Tuning a minibinder against an archaeal helix-turn-helix protein

The starting design is a 79-residue minibinder that rests its second and third helices against a helix-turn-helix domain protein from Candidatus Prometheoarchaeum syntrophicum. The structures and binding effects described here, however believable, are computed and have not been measured.

Target: MESVQDYSSIKQDKVSLLLGPDLVKVAKALSSPTRQKILRFLSEGPLDISAIAKKLNQTEANSSAQLAILQKSGLVISRYEPGNHGVRKICELRYNAIDIDLINA

Starting design: MSKLNLTLDEFKDRISSLVDFEGLEGYDKVQLLINNIPYDEMSSSDRKKAKKLSDKFFKAIVKDDKKKAKDALKKLAKL

Computed backbone of the complex, before any changes:
């Protein structure tokens, strides 16, 4: 059996989306000004949830809910790192750009 | 623009109409209301309850617990 690499966990420069359900999911995730702010913060580098919540001036619970939506859409990935007080969840952009292919759909 | 100027009665009416929200569109409407709770129109006791219920709602969303999310909204509507 050939080895299959899990590309969903790897940061990439760009994703190309065809018309269809994947584009709908991404479009809905992008439709929120708050989620766009989170993406803009992450464009400058990975951040933990506490930093994101501080930048949004929102609670960590509120910010976590927005991040969960971005993660389910595939726009944000997270990883865990050792921190000063246990384990930290670090969020970062999965893609730097999104390309919508209207022709090959 | 995420700021609304709601009276307490307007807030309670809108939350009540959205208790059974569906999908991401419904969620975005609910979270906009929760981010604009009219705390200035509440007693100190009700402010504490509203903050606790808001936290419960978002934690339920993270866990995909629809029942707890609805329960938090029902309680917010009754403050």
């Amino acid at each position: 059996m050939e080895s299959v690499q899990d590309y969903s966990s790897i940061k990439q420069d760009k994703v190309s989306l065809l018309l269809g359900p994947d584009l709908v999911k991404v479009a809905k995730a992008l439709s929120s000004p708050t989620r766009q702010k989170i993406l803009r913060f992450l464009s400058e580098g990975p951040l933990d949830i506490s930093a994101i919540a501080k930048k949004l001036n929102q609670t960590e619970a509120n910010s976590s809910a927005q991040l969960a939506i971005l993660q389910k859409s595939g726009l944000v990935i997270s990883r865990y790192e050792p921190g000063n007080h246990g384990v930290r969840k670090i969020c970062e952009l999965r893609y730097n750009a999104i390309d919508i292919d209207l022709i090959n759909a | 623009m995420s700021k609304l100027n709601l009276t307490l009665d307007e807030f309670k009416d809108r939350i009540s109409s959205l208790v059974d929200f569906e999908g991401l569109e419904g969620y975005d409407k609910v979270q906009l209301l929760i981010n604009n709770i009219p705390y200035d129109e509440m007693s100190s006791s009700d402010r504490k309850k509203a903050k606790k219920l808001s936290d419960k709602f978002f934690k339920a969303i993270v866990k995909d617990d629809k029942k707890k999310a609805k329960d938090a909204l029902k309680k917010l509507a009754k403050l």

From the binder's second helix, Leu24 lies against the target's Lys28, Arg35 and Ile69, and Tyr27 also meets Ile69. The binder's Asp28 forms a salt bridge with target Arg35, and its Asn35 hydrogen-bonds to target Asn62. From the third helix, Phe58 covers the target's Ala61, Asn62 and Ala65, while Ile61 and Val62 also touch Ala65. This design is the first running best, and each variant is built on and compared with the running best of the moment. Mutations are always in the binder.

What happens with phenylalanine in place of Tyr27, leucine in place of Asp28 and histidine in place of Asn35? Predicted binding is greatly reduced, and no reliable pose emerges. Leucine cannot keep the salt bridge to target Arg35, which is a plausible cost, but the three mutations cannot be judged separately.

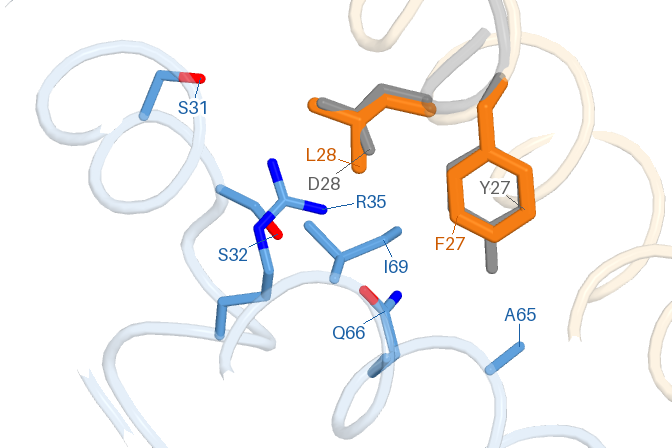
Phe27 and Leu28 laid onto the earlier pose near target Arg35 and Ile69, with old side chains gray, new ones orange and target residues blue. Here and below, any dashes link polar atoms that lie close in one sampled model; the text goes by what most predictions agree on, which may be fewer bonds.

What about aspartate in place of Tyr27, alanine in place of Lys52 and glutamate in place of Lys74? Again predicted binding is sharply reduced, with no dependable placement. Neither lysine had a steady contact, so suspicion falls on position 27, where a small charged group replaces a ring that lay against the target's hydrophobic Ile69.

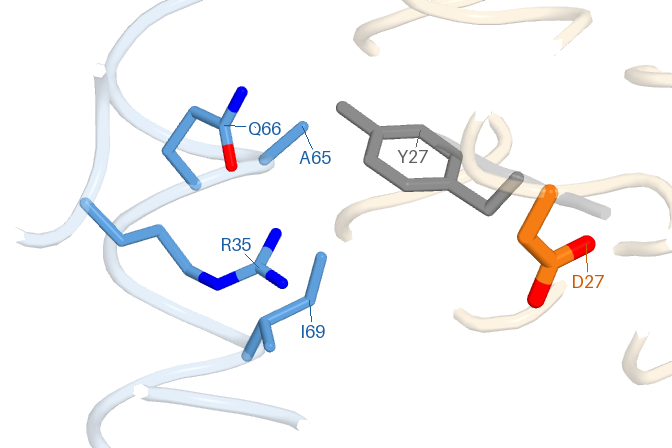
Aspartate in place of Tyr27, overlaid on the earlier pose beside target Ala65, Gln66 and Ile69.

How does the binder fare with leucine in place of Phe58, arginine in place of Lys59 and tyrosine in place of Asp64? Predicted binding is much reduced, and the pose becomes uncertain. Lys59 and Asp64 only grazed the target, whereas Phe58 covered its Ala61, Asn62 and Ala65. Small alanines leave room for a broad ring, and leucine may fill that room poorly.

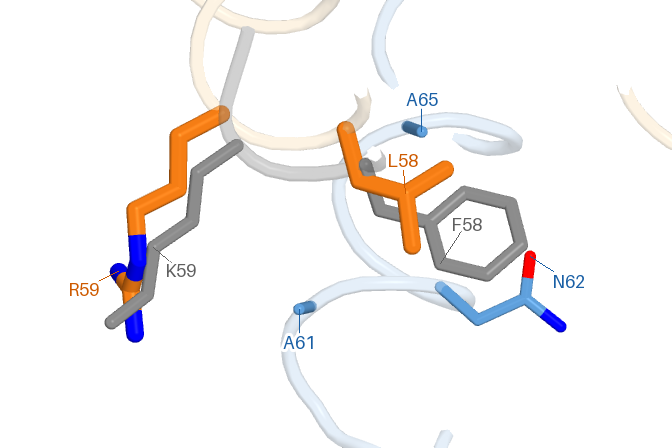
Leucine in place of Phe58 and arginine in place of Lys59, with target Ala61, Asn62 and Ala65.

What does lysine in place of Asn35 do alone? Predicted binding is reduced. Asparagine hydrogen-bonded to target Asn62, while the variant has no trustworthy pose. A positive charge may be unwelcome on a target face already carrying lysines and arginine.

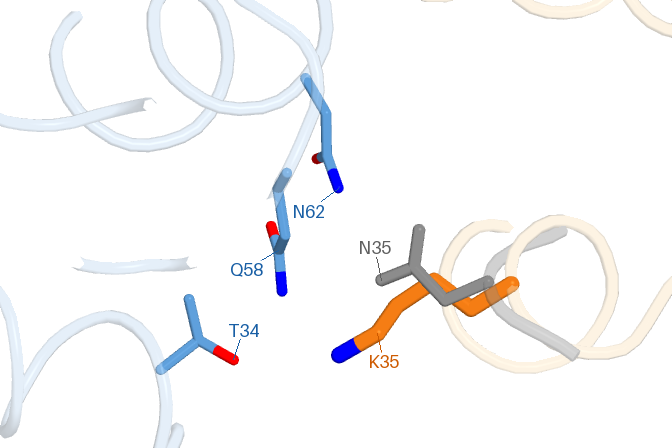
Lysine in place of Asn35, with target Thr34, Gln58 and Asn62.

And methionine in place of Gln31, also in the second helix? This too leaves predicted binding reduced and the placement unclear. Glutamine only brushed target Gln66, so lost contact explains little, though a nonpolar side chain may suit these polar surroundings less well.

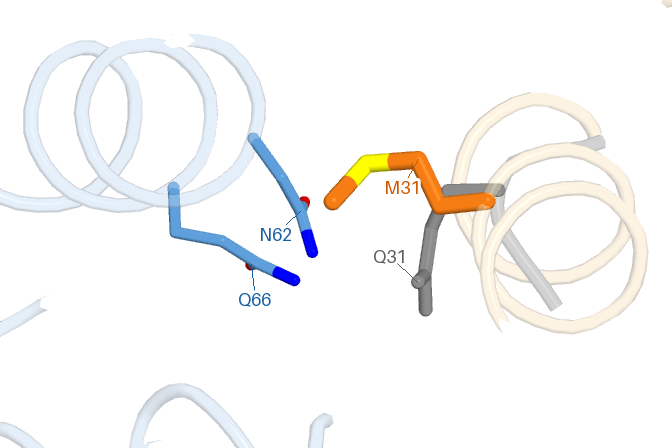
Methionine in place of Gln31, with target Asn62 and Gln66.

What follows from alanine in place of Leu24, leucine in place of Phe58 and arginine in place of Asp64? Predicted binding is heavily reduced, without a convincing pose. Two packing residues shrink at once, and alanine is probably too short to span the target's Lys28, Arg35 and Ile69. Arg64 also puts a positive charge where aspartate grazed target Lys72. Any of these could contribute.

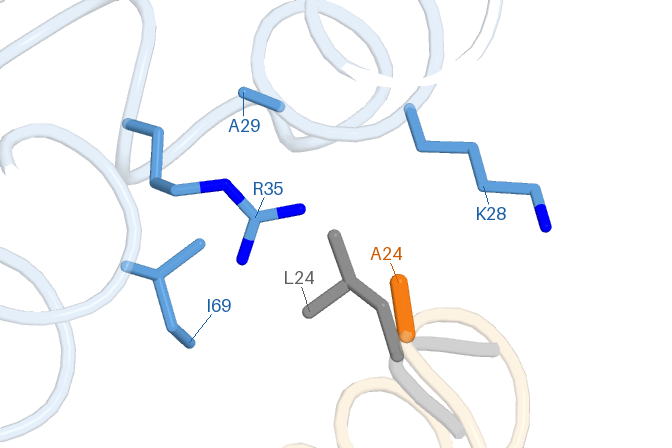
Alanine in place of Leu24, set on the earlier pose near target Lys28, Arg35 and Ile69.

What is the effect of methionine in place of Ile37, in the loop after the second helix? Predicted binding is improved, and this variant becomes the running best. Neither side chain touches the target steadily, but the binder's Gln31 gains a hydrogen bond to target Asn62. The effect seems indirect, perhaps a small adjustment in how the helix sits.

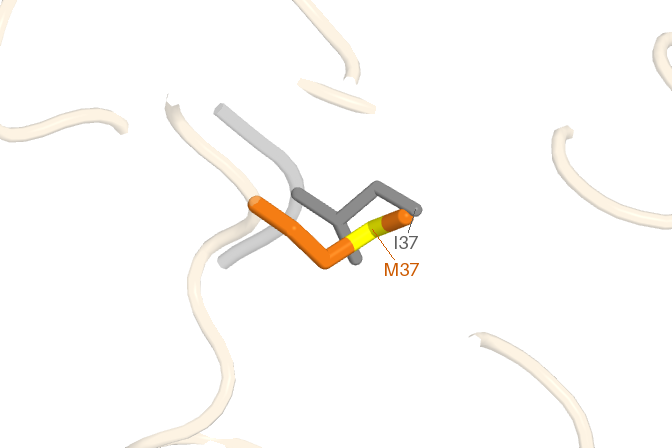
Methionine in place of Ile37, with no target residue near enough to draw.

With Met37 carried forward, what does lysine in place of Gln31 bring? Predicted binding is strongly reduced, and no firm pose remains. The glutamine that bonded to target Asn62 gives way to a positive side chain near target Arg35. Together with the methionine result, this suggests that the position prefers an uncharged polar group.

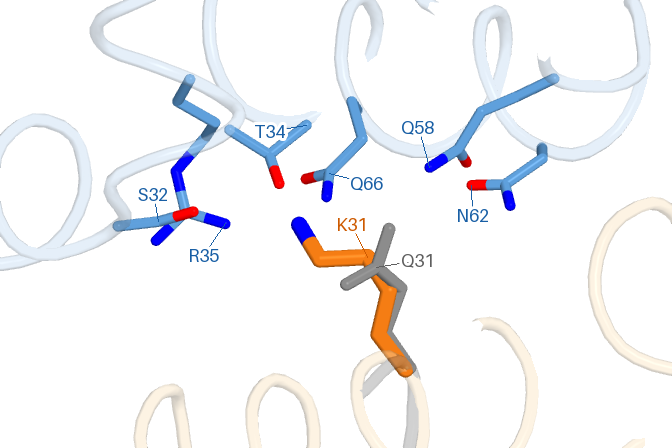
Lysine in place of Gln31, overlaid on the earlier pose near target Arg35, Asn62 and Gln66.

How does lysine in place of Phe58 compare? Predicted binding is greatly reduced, with the binder's placement unresolved. This single mutation shows that the position matters in its own right. A flexible, charged chain is presumably a poor substitute for a flat ring over the target's Ala61 and Ala65.

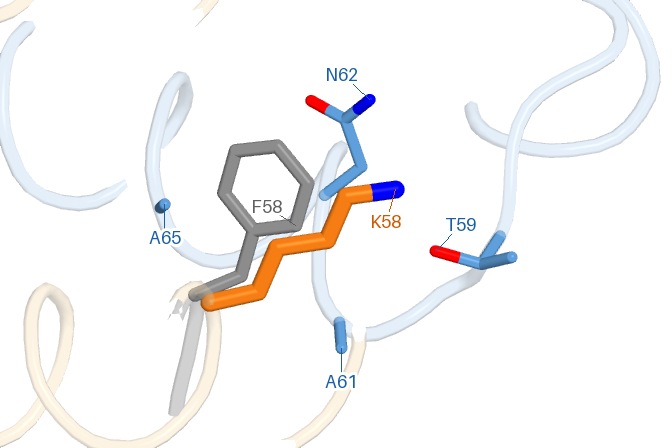
Lysine in place of Phe58, laid onto the earlier pose by target Ala61, Asn62 and Ala65.

What comes of lysine in place of Asp40? Predicted binding is essentially unchanged, and the running best keeps its aspartate. This loop position has no steady target contact with either side chain, which probably explains why it tolerates a reversal of charge.

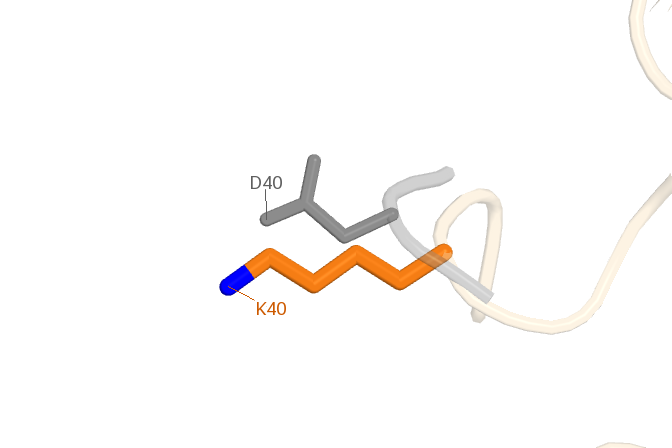
Lysine in place of Asp40, with no target residue close enough to show.

What about glutamate in place of Asp28, tyrosine in place of Asp55 and tryptophan in place of Val62? Predicted binding is far reduced, and no credible pose is found. Valine sat against the target's Ser64 and Ala65, where tryptophan may be too bulky. However, the salt bridge partner of target Arg35 also lengthens, and a ring replaces the aspartate that skimmed target Thr59 and Ala61, so the cause stays open.

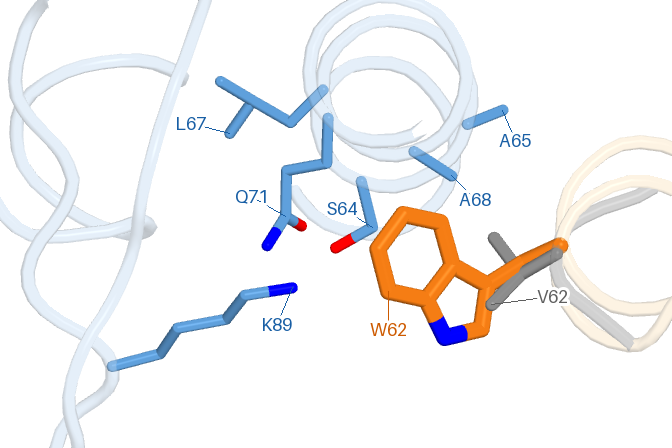
Tryptophan in place of Val62, set on the earlier pose near target Ser64, Ala65 and Ala68.

Next, what of tryptophan in place of Leu24, glutamate in place of Asn35 and leucine in place of Phe58? Predicted binding is sharply reduced, and the pose is again unreliable. Tryptophan may crowd the spot leucine occupied among the target's Lys28, Arg35 and Ile69, and the ring at 58 is gone once more. With those changes alongside it, little can be learned about glutamate.

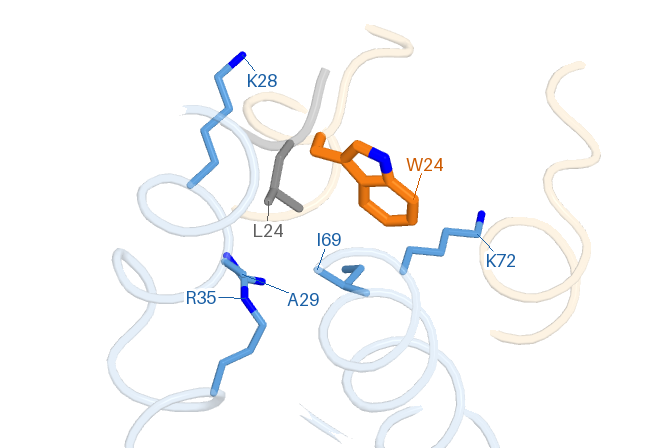
Tryptophan in place of Leu24, overlaid on the earlier pose by target Lys28, Arg35 and Ile69.

What happens with phenylalanine in place of Tyr27, serine in place of Gln31 and glutamate in place of Asn35? Predicted binding is greatly improved, and all three pass into the new running best. Where tyrosine met only target Ile69, phenylalanine also lies against Ala65 and Gln66. Glutamate keeps the hydrogen bond to target Asn62, adds one to Thr34 and rests against Thr34 and Gln58. Serine gives up glutamine's bond to Asn62 and just grazes Gln66, and the binder's Ile61 leaves target Ala65.

The shorter serine may make room for its neighbours, though no one mutation can take the credit. Phe27 and Glu35 each appeared in a weaker variant earlier, a reminder that a combination can hide the worth of its parts.

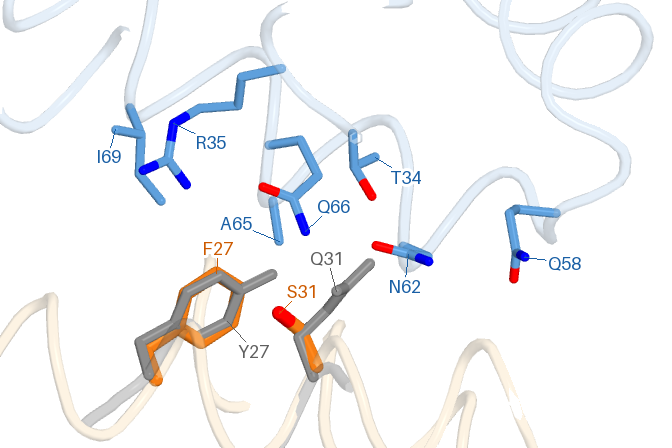
Phenylalanine in place of Tyr27 and serine in place of Gln31, with target Asn62, Ala65, Gln66 and Ile69.

How does this design respond to isoleucine in place of Leu24, asparagine in place of Asp28 and arginine in place of Glu35? Predicted binding is much reduced. Isoleucine keeps leucine's partners, and the binder's Ile61 returns to target Ala65. Asparagine, however, trades the salt bridge for hydrogen bonds to the target's Ser31 and Arg35. The new arginine still bonds to target Thr34, but loses Asn62 and sits near the like charge of Lys37. Removing two negative charges and adding a positive one probably suits this basic surface badly.

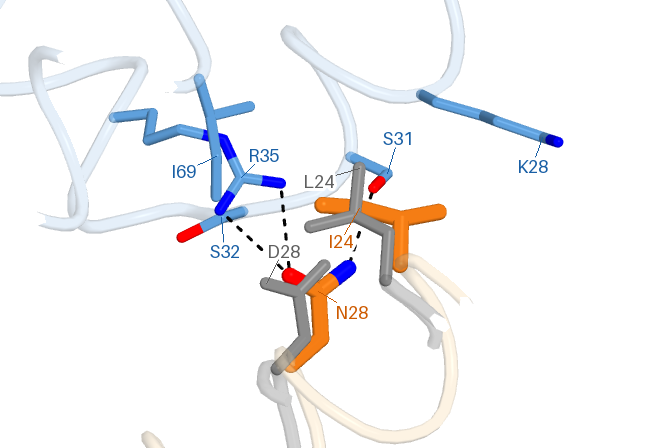
Isoleucine in place of Leu24 and asparagine in place of Asp28, with target Lys28, Ser31, Arg35 and Ile69.

What does glutamate in place of Asp28 do by itself? Predicted binding is strongly reduced. The salt bridge to target Arg35 survives, and the binder's Ser31 even gains a hydrogen bond to target Gln66, so the contacts do not account for the result. The extra length may matter, since matching the charge is not enough.

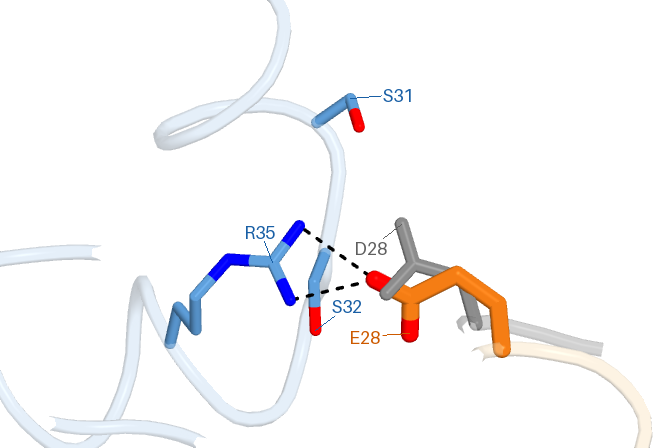
Glutamate in place of Asp28, with target Ser31, Ser32 and Arg35.

What results from arginine in place of Val19, glutamate in place of Phe27 and tyrosine in place of Phe58? Predicted binding is heavily reduced, and the binder shifts. Position 19 stays clear of the target and tyrosine keeps the old ring's partners, but Glu27 holds none of phenylalanine's contacts. The binder's Glu35 also loses both hydrogen bonds, and its Val62 leaves target Ser64. Losing the ring at 27 is the likeliest cause, echoing the aspartate tried there.

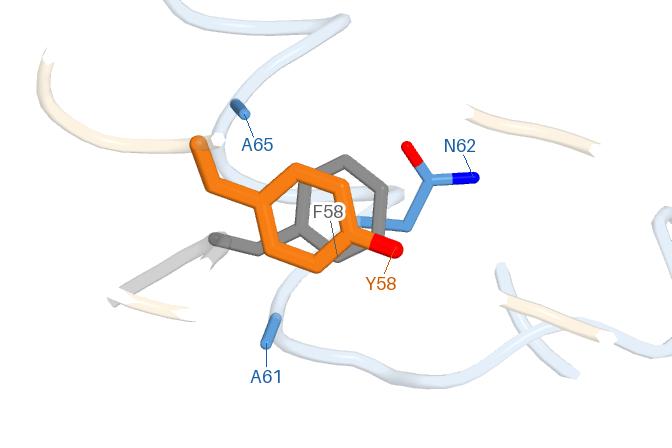
Tyrosine in place of Phe58, with target Ala61, Asn62 and Ala65.

What about glutamate in place of Asp55, aspartate in place of Phe58 and glutamate in place of Lys59? Predicted binding is greatly reduced, leaving no dependable pose. In the running best all three positions touch target Ala61, and Asp55 hydrogen-bonds to target Thr59. A cluster of acids probably fits this uncharged patch poorly, especially without the ring at 58.

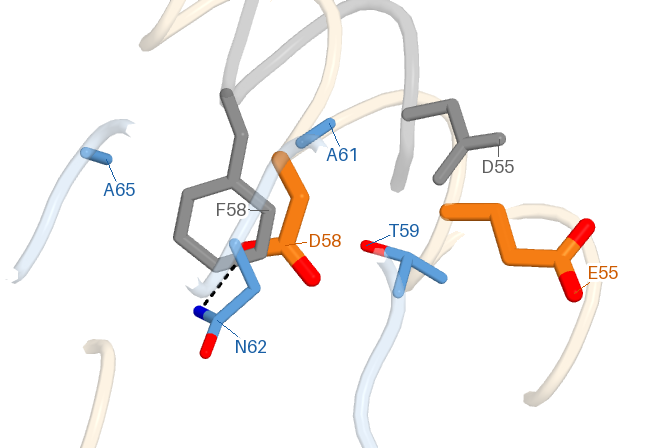
Aspartate in place of Phe58 and glutamate in place of Asp55, with target Thr59, Ala61, Asn62 and Ala65.

And glutamine in place of Met1, lysine in place of Asp40 and glutamate in place of Asp64? Predicted binding is improved, making this the running best. None of the old residues held a steady contact. Now Glu64 forms a salt bridge with target Lys72, Gln1 brushes target Lys37, and Lys40 stays away from the target. Glutamate's longer reach is the most plausible explanation, although it is not tested alone.

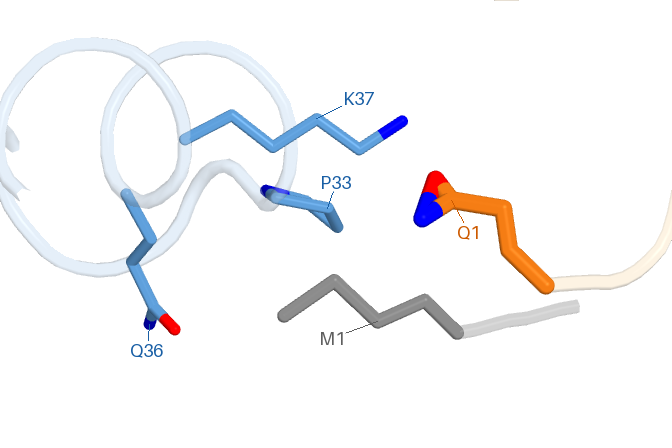
Glutamine in place of Met1, with target Pro33, Gln36 and Lys37.

This last variant is the best overall, with a confidently modelled interface and predicted binding greatly improved over the start. It carries Gln1, Phe27, Ser31, Glu35, Met37, Lys40 and Glu64.

Final design: QSKLNLTLDEFKDRISSLVDFEGLEGFDKVSLLIENMPYKEMSSSDRKKAKKLSDKFFKAIVKEDKKKAKDALKKLAKL

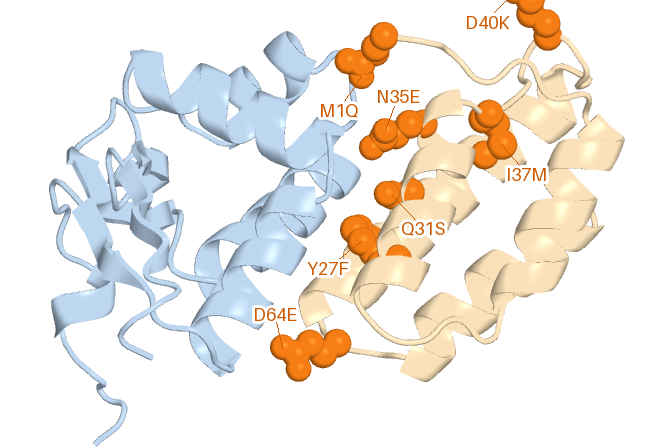
The final complex, with the target pale blue, the binder pale orange and side chains that differ from the start as orange spheres.

The predictions favor a hydrophobic centre over the target's Ala61, Ala65 and Ile69. The binder supplies it with phenylalanines at 27 and 58, supported by Leu24, Ile61 and Val62. Around that centre they favor well-placed acids: aspartate specifically at 28 for target Arg35, glutamate at 35 for target Thr34 and Asn62, and probably glutamate at 64 for target Lys72. An uncharged polar residue suits binder position 31, and methionine at 37 appears to help indirectly.

They disfavor a charge in place of either central ring, positive side chains at binder positions 31 and 35, and even a conservative lengthening of Asp28. Leucine at 58, alanine or tryptophan at 24 and tryptophan at 62 also look best avoided, though these were seen only alongside other mutations.